Researcher: The target is a transglycosylase SLT domain-containing protein from Acetobacteraceae: MVSWWLSPVASCDSVVLDQKNLRSVRMLQVFTTIQQWVTSNNRSKHHSNELVIALIWKESGFDDASKNSKSTATGLMQMTIPAVDDVNRSTPQGTHYSFADMLDGPKNIQCGTYYLDMIFHRSGDDMVTGLTRFGTGTGYATNILAAEKCLKRAEGLTS

The starting binder is a nanobody, numbered sequentially like the target: QVQLQESGGGLVEAGGSLRLSCLGSGLTSSLKVMGWFRQAPGKEREFVASIGLLDGITNYADSVKGRFTISRDNAKNTVYLQMSSLKPEDTAVYYCAGKISLEPLVWGQGTQVTVSS

Backbone model:
Amino acid sequence: MVSWWLSPVASCDSVVLDQKNLRSVRMLQVFTTIQQWVTSNNRSKHHSNELVIALIWKESGFDDASKNSKSTATGLMQMTIPAVDDVNRSTPQGTHYSFADMLDGPKNIQCGTYYLDMIFHRSGDDMVTGLTRFGTGTGYATNILAAEKCLKRAEGLTS
Amino acid sequence: QVQLQESGGGLVEAGGSLRLSCLGSGLTSSLKVMGWFRQAPGKEREFVASIGLLDGITNYADSVKGRFTISRDNAKNTVYLQMSSLKPEDTAVYYCAGKISLEPLVWGQGTQVTVSS
Repeated sequence: MVSWWLSPVASCDSVVLDQKNLRSVRMLQVFTTIQQWVTSNNRSKHHSNELVIALIWKESGFDDASKNSKSTATGLMQMTIPAVDDVNRSTPQGTHYSFADMLDGPKNIQCGTYYLDMIFHRSGDDMVTGLTRFGTGTGYATNILAAEKCLKRAEGLTS
Repeated sequence: QVQLQESGGGLVEAGGSLRLSCLGSGLTSSLKVMGWFRQAPGKEREFVASIGLLDGITNYADSVKGRFTISRDNAKNTVYLQMSSLKPEDTAVYYCAGKISLEPLVWGQGTQVTVSS
């Protein structure tokens, strides 16, 4: 019998999104896929993989088909058409994303982490200011940074 | 696996209307989102519209808002794009796309829409 609720990673759900299902076997399998995708596709020079995972949890709950009812925000990092356009204008040659790519988990992460890094730089290299400009809602940056810390601790316990 | 098949493309005069259909077959219960993209010659494929198959949430590109309507018939595994007030700049190959959780997008083969002036 395997008890996935004893996983150090599952204990982070109250810190990340206050979601009750991180401890399910299904959600741990989803988390593993997201973790693998972030490891391969994080294009930010300033944001850890754990921070990106926490941000994805907050933005979409790891749902790579997530859509917003009030904007074009789409996929894991809730990328909008204007955000994708900004990345395409601001990144060097050969880096180009279509909006369709935002429903592809790996490409959503690539595009989204480019955007995240751009906003960080435009925010005077300040992590809290950059995160606050990326997302919305009270405590957005604080919750993501707390979740990052929790995920890093959990990885030390499982590695 | 899921397969998508577009139909309803053709030649239409400016100001006219056309309805595209996208039929899903195979493991269609796994589809969460369907949408339409288009590609004109020499241009990149661009988003047109999407619809969530469970929640019904729709999104539109600004260039088609008020003229195009996406809808679904889950019983028939079909998504429609009703195009009205068509303009020559709407001329493109229209692609249906479908999203399954944690999988790459599924694409149809495309259907040509040509709007004459």

Modeller: All structures here are computer-generated, and the binding effects are predicted from them rather than measured.

Researcher: How do Ser30Arg in CDR1 and Ile57Ser in CDR2 affect the bound state?

Modeller: They are predicted to stabilise it, so this candidate becomes the incumbent, the design that further swaps build on. Ile57 rests against target Ser69; serine keeps that contact and adds hydrogen bonds to target Lys67. Elsewhere, binder Ser101 gains a hydrogen bond to target Asp63, while binder Ser50 loses its bond to Lys67 and binder Leu102 leaves target Thr33. Position 30 has no lasting contact before or after, making Ser57 the likelier contributor.

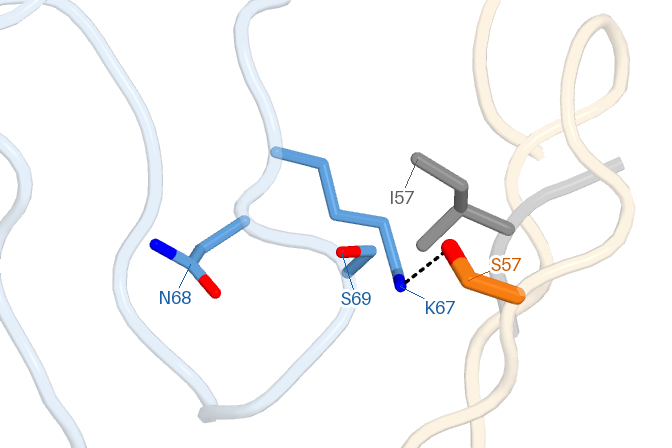
Ile57Ser beside target Lys67, Asn68 and Ser69, with the old side chain gray, the new one orange and target residues blue. Each close-up shows one of several predicted models, with close polar atoms joined by dashes; the text follows the consensus of the predictions, so the two can differ.

Researcher: Should Ser57Ile with Leu102Phe in CDR3 be avoided?

Modeller: Yes, predicted binding drops. Phe102 keeps leucine's contacts with target Val30 and Trp37 and adds packing against Asp64. However, Ile57 gives up the hydrogen bonds to target Lys67, and binder Ser101 loses its bond to target Asp63. Those polar losses may outweigh the extra packing.

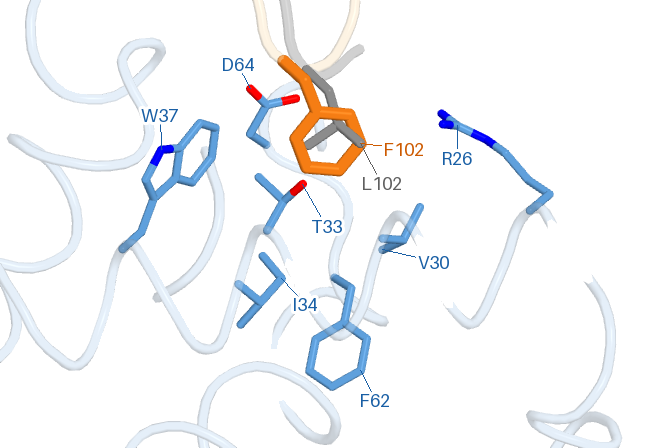
Leu102Phe near target Val30, Trp37 and Asp64.

Researcher: Do Ser50Tyr in CDR2 and Lys99Tyr in CDR3 favour or disfavour binding?

Modeller: They strongly disfavour it in the prediction, which finds no reliable binding arrangement. Ser50 only grazes target Lys67, but Lys99 forms a salt bridge with target Asp64, packs against Ala65 and hydrogen-bonds to the Leu103 backbone. Tyrosine cannot supply that charge, and a ring at 50 may also crowd the interface.

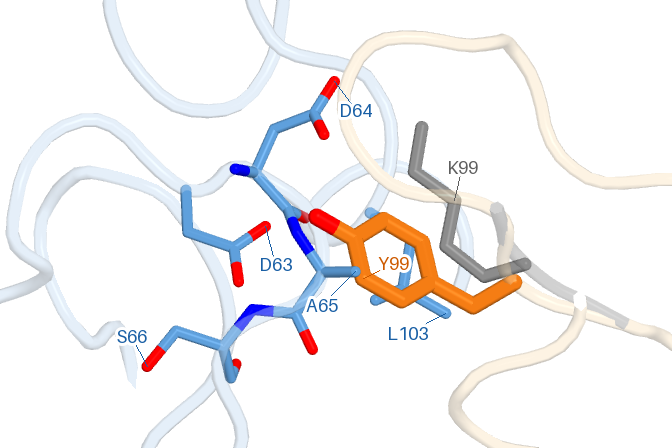
Lys99Tyr overlaid on the incumbent's pose, near target Asp64, Ala65 and Leu103.

Researcher: What is the impact of Lys32Leu in CDR1 with Leu102Arg?

Modeller: The modelled complex is greatly destabilised, and the binder's placement becomes uncertain. Leucine cannot keep the salt bridge from Lys32 to target Asp63, while Arg102 would bring charge to the hydrophobic patch at target Val30 and Trp37. Either could be responsible.

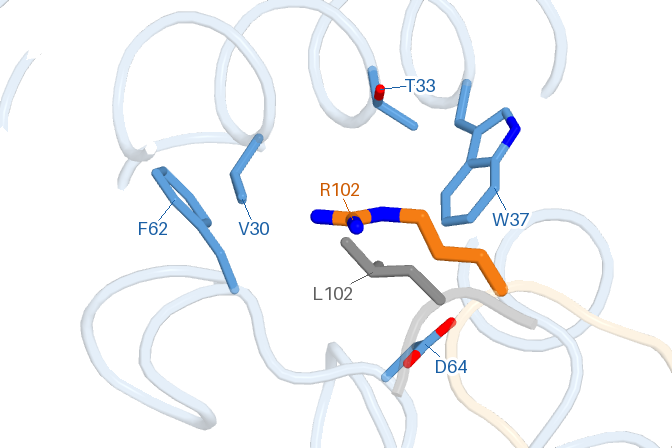
Leu102Arg near target Val30, Thr33 and Trp37.

Researcher: Should Leu102Phe alone be avoided?

Modeller: No, it boosts predicted binding and joins the incumbent. Leucine packs against target Val30 and Trp37; the ring also reaches Thr33, Ile34 and Asp64, and the backbone hydrogen bond to Asp64 survives. A broader hydrophobic side chain seems to fill this helical patch better. This candidate differs from the earlier Phe102 design only by having serine at 57, which pins that earlier loss on Ser57Ile.

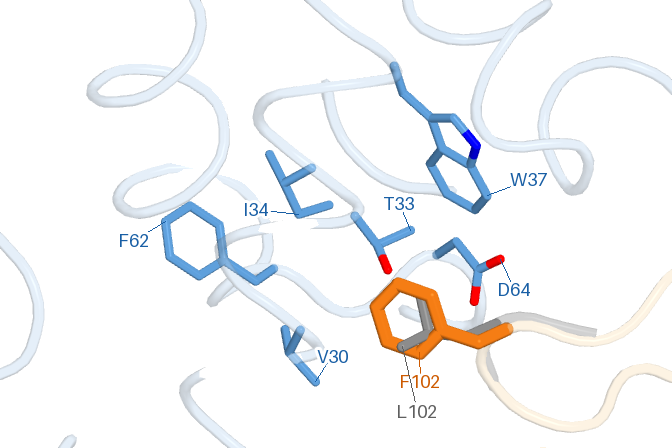
Leu102Phe among target Val30, Thr33, Ile34, Trp37 and Asp64.

Researcher: Comment on whether Ser57Tyr with Phe102Asn favours or disfavours binding.

Modeller: The pair is expected to disfavour it heavily. Tyr57 loses serine's hold on target Lys67 and Ser69. Asn102 hydrogen-bonds to the target's Phe62 backbone and keeps the bond to Asp64, but of the ring's packing partners only Val30 remains. The binder also shifts, taking its framework Phe37 off target Ala100 and its Phe47 off target Ile81 and Phe99. The new contacts apparently cannot replace so much hydrophobic packing.

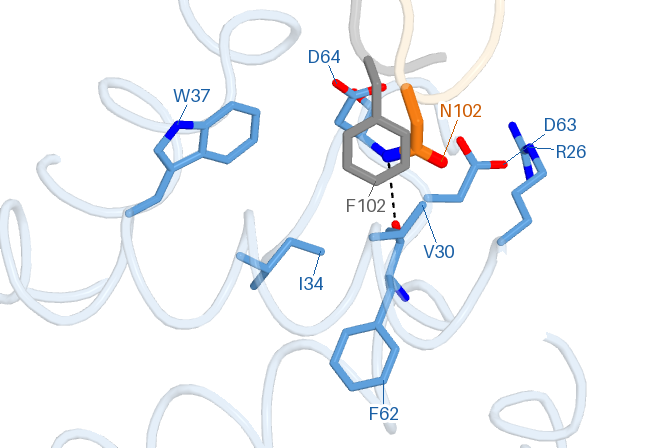
Phe102Asn near target Val30, Trp37, Phe62 and Asp64.

Researcher: How would you characterise the impact of Val33Ser in CDR1?

Modeller: The bound state is predicted to be much less stable. Valine packs against target Lys67, whereas serine hardly reaches it. Binder Ser57 also loses its hydrogen bonds to that lysine, and binder Lys32 its salt bridge to target Asp63. Valine probably supports the lysine's hydrocarbon stem and keeps nearby polar contacts aligned.

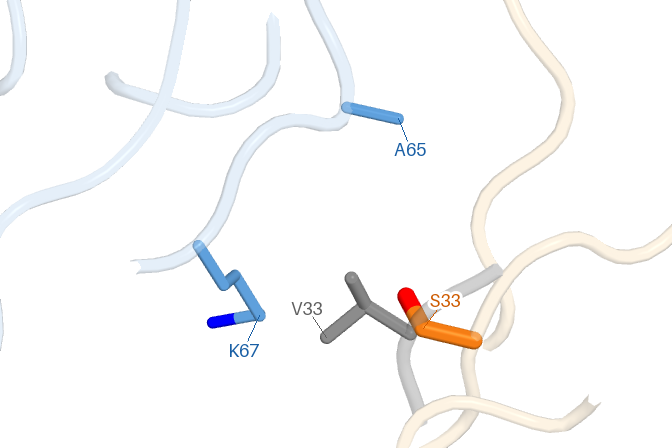
Val33Ser beside target Ala65 and Lys67.

Researcher: Should Lys32Tyr with Phe102Lys be avoided?

Modeller: Yes, computed binding drops steeply, and no dependable pose emerges. Tyr32 lacks the charge that pairs with target Asp63, and Lys102 replaces the ring against target Val30, Ile34 and Trp37 with a flexible, charged chain. Both are plausible causes.

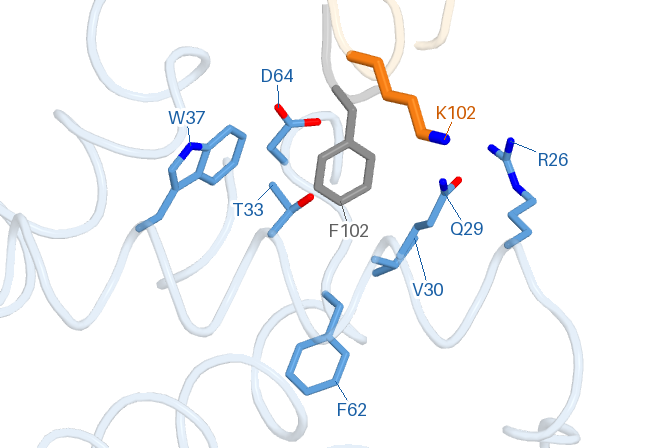
Phe102Lys overlaid on the incumbent's pose, near target Val30, Thr33 and Trp37.

Researcher: Do the CDR3 swaps Ile100Thr and Leu105Phe favour or disfavour binding?

Modeller: They are predicted to disfavour it strongly, leaving no trustworthy arrangement. In the incumbent, Ile100 merely brushes target Asp64, and Leu105 lies against target Leu103. The ring may be too bulky, or threonine may alter the loop's shape, but the contacts do not settle it.

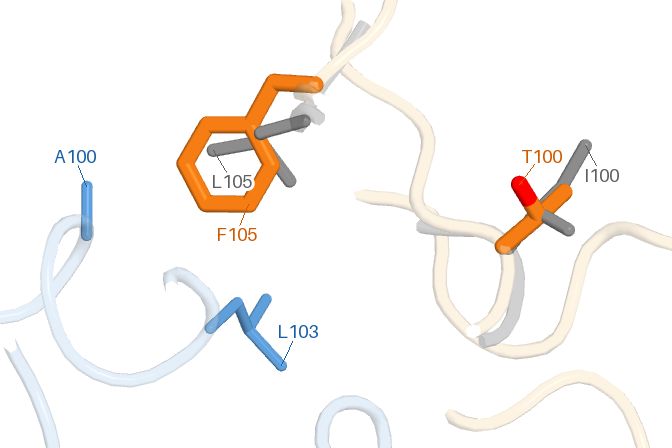
Leu105Phe and Ile100Thr with target Ala100 and Leu103.

Researcher: What do Val33Met and Ile100Lys do to the bound state?

Modeller: They destabilise it sharply in the model. Met33 keeps contact with target Lys67 and extends to Leu103, while Lys100 loses isoleucine's faint contact with target Asp64. Binder Ser57 and Ser101 lose their hydrogen bonds to target Lys67 and Asp63, respectively. The longer side chain or the new charge may be unsettling its neighbours.

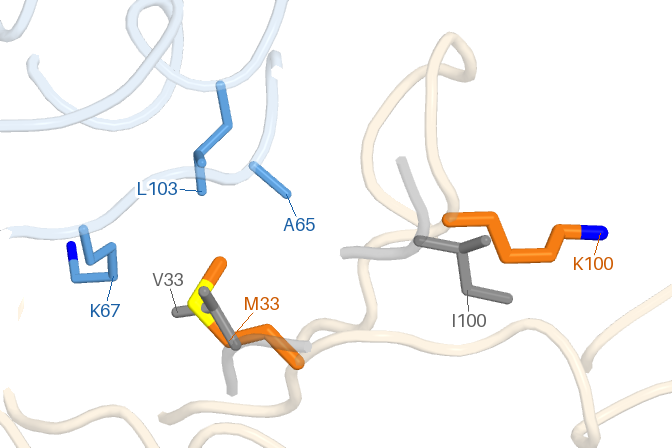
Val33Met and Ile100Lys with target Ala65, Lys67 and Leu103.

Researcher: Should Gly52Leu in CDR2 with Ile100Val be avoided?

Modeller: Not necessarily; the pair is predicted to be about neutral, so the incumbent stays. Glycine scarcely meets target Lys67, whereas leucine packs against both Lys67 and Ser69. Position 100 remains marginal, skimming target Ala65 instead of Asp64. Binder Ser57 loses its hydrogen bonds to Lys67, which may cancel the added packing.

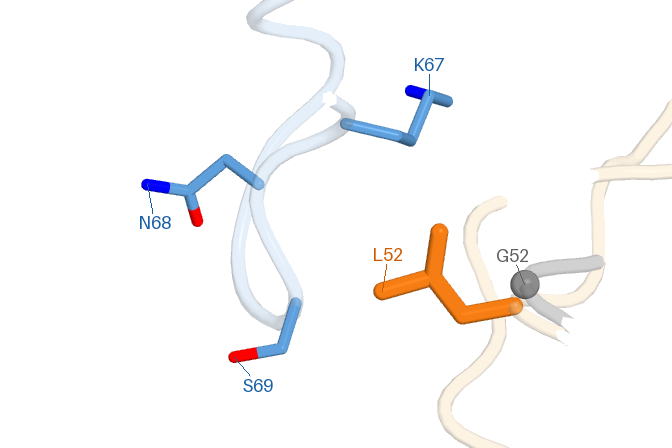
Gly52Leu beside target Lys67, Asn68 and Ser69.

Researcher: Is binding favoured or disfavoured by Ser50Glu with Ser57Phe?

Modeller: Predicted binding is strongly disfavoured. Glu50 turns a glancing contact with target Lys67 into a salt bridge, but Phe57 loses serine's hydrogen bonds to that lysine and keeps only the packing against target Ser69. The salt bridge may not repay both those bonds and the cost of stripping water from glutamate.

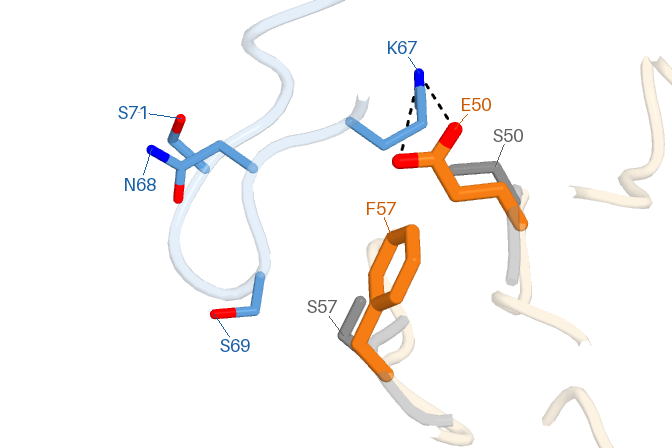
Ser57Phe and Ser50Glu near target Lys67, Ser69 and Ser71.

Researcher: How does the bound state respond to Ser101Pro and Leu105Pro in CDR3?

Modeller: It is computed to be far less stable. Pro105 still touches target Leu103 and adds Asp104, but Pro101 lacks serine's hydrogen bond to target Asp63. Binder Phe102 also leaves target Thr33, and binder Ser57 loses its bonds to target Lys67. Proline restricts the backbone, so the pair may distort the loop carrying Phe102.

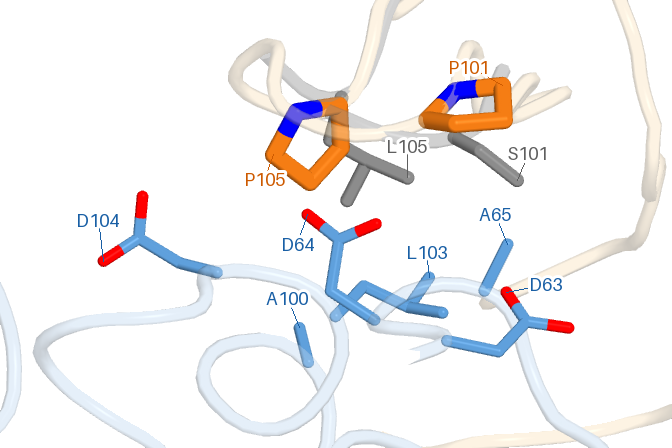
Leu105Pro and Ser101Pro near target Asp63, Asp64, Leu103 and Asp104.

Researcher: Should Asn59Tyr in CDR2 with Phe102Lys be avoided?

Modeller: Yes, expected binding falls sharply, and the binder cannot be placed with confidence. Asn59 hydrogen-bonds to the target's Ser71 backbone and touches Thr72, a fit tyrosine may not reproduce. Lys102 again removes the ring from the target's hydrophobic patch, making it a likely cause, though it never appears alone.

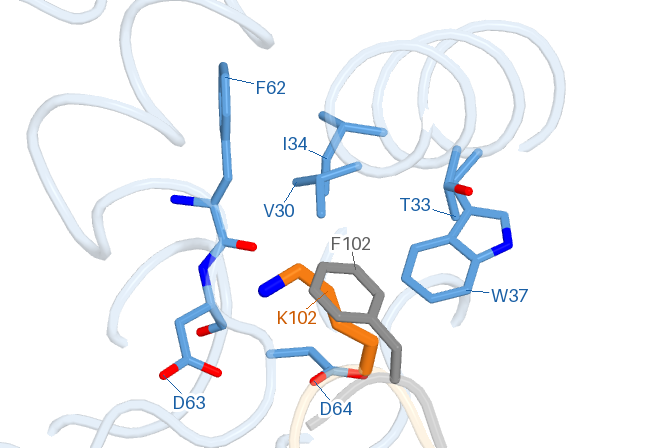
Phe102Lys overlaid on the incumbent's pose, near target Val30, Ile34 and Trp37.

Researcher: Do Gly52Arg and Leu105Ala favour or disfavour binding?

Modeller: They favour predicted binding, and both enter the incumbent. Where glycine makes little contact, Arg52 packs against target Lys67 and Ser69 and hydrogen-bonds to the Lys67 backbone. Ala105 preserves leucine's contact with target Leu103. As with Leu52, binder Asn59 gains packing against target Ser71 and binder Ser57 loses its bonds to Lys67. Arginine supplies a replacement bond, which may explain the difference, although Ala105 could also contribute.

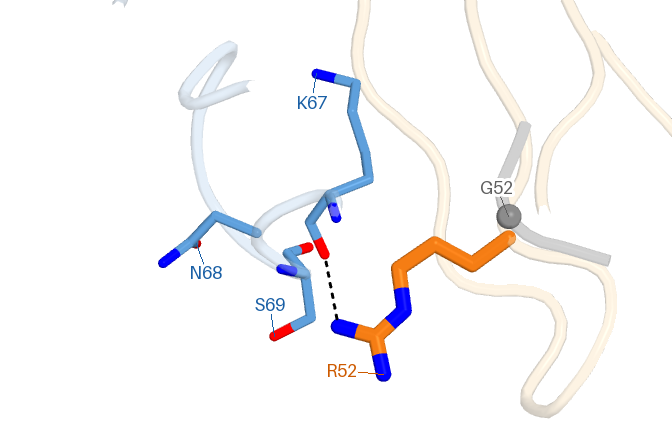
Gly52Arg beside target Lys67, Asn68 and Ser69.

Researcher: How would you characterise the impact of Val33Ala with Lys99Arg?

Modeller: The predicted complex is severely destabilised, with no convincing pose. Alanine offers target Lys67 less surface than valine. Arginine keeps the charge of Lys99, but its broad tip may not fit between target Asp64 and Leu103. Since Val33Ser alone is so costly, arginine need not be to blame.

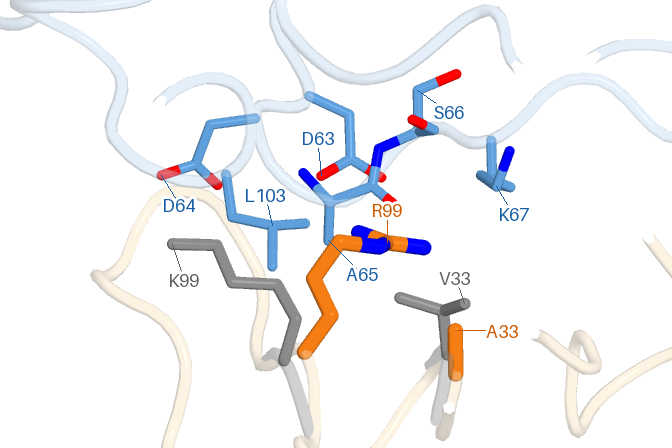
Lys99Arg and Val33Ala overlaid on the incumbent's pose, near target Asp64, Lys67 and Leu103.

Researcher: Should Arg52Asp be avoided?

Modeller: Yes, modelled binding drops, so Arg52 stays. Aspartate might seem a natural partner for target Lys67, yet it hardly touches it, and arginine's packing and hydrogen bond disappear. Reach and a hydrogen-bond donor appear to matter more here than opposite charge.

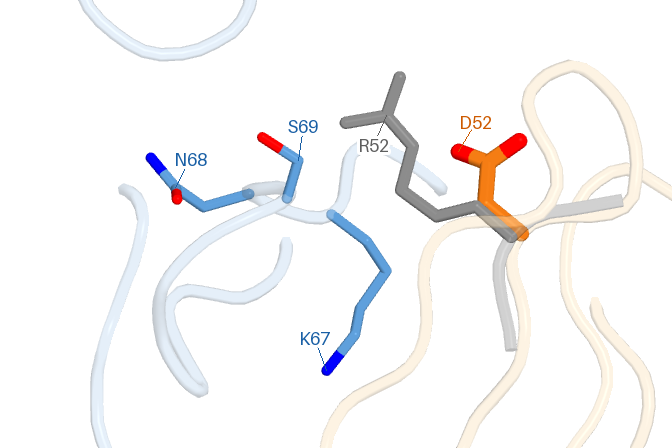
Arg52Asp beside target Lys67, Asn68 and Ser69.

Researcher: Which design is best overall?

Modeller: The one carrying Ser30Arg, Gly52Arg, Ile57Ser, Leu102Phe and Leu105Ala. It is predicted to bind far better than the starting nanobody, with a confidently modelled interface.

Its sequence is: QVQLQESGGGLVEAGGSLRLSCLGSGLTSRLKVMGWFRQAPGKEREFVASIRLLDGSTNYADSVKGRFTISRDNAKNTVYLQMSSLKPEDTAVYYCAGKISFEPAVWGQGTQVTVSS

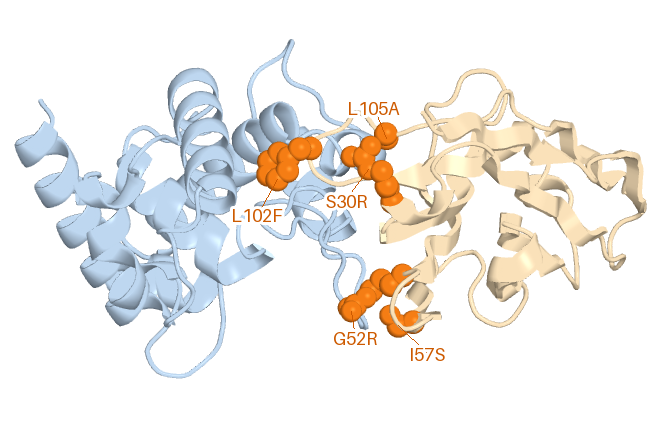
The whole final complex, with the target pale blue, the binder pale orange and side chains that differ from the start as orange spheres.

Researcher: What does this target want from a binder?

Modeller: The predictions favour phenylalanine at binder position 102, covering target Val30, Thr33, Ile34 and Trp37. The target's acidic loop residues suit positive charges and hydrogen-bond donors: binder Lys32 and Ser101 for Asp63, and binder Lys99 for Asp64. Along target Lys67 to Ser71, the favoured binder has a compact hydrophobic valine at 33, a long donor such as arginine at 52, and asparagine at 59. Serine beats isoleucine at 57, at least before Arg52 arrives.

Binder Phe37, Phe47, Trp107 and Ala105 cover the hydrophobic surface of target Ile81, Phe99, Ala100 and Leu103, while binder Glu44 hydrogen-bonds to target His96.

Single swaps argue against serine at binder position 33 and aspartate at 52. Less certainly, because the swaps come in pairs, the predictions discourage polar or charged residues at 102, aromatic rings at 57, prolines at 101 and 105, and replacing Lys32 or Lys99.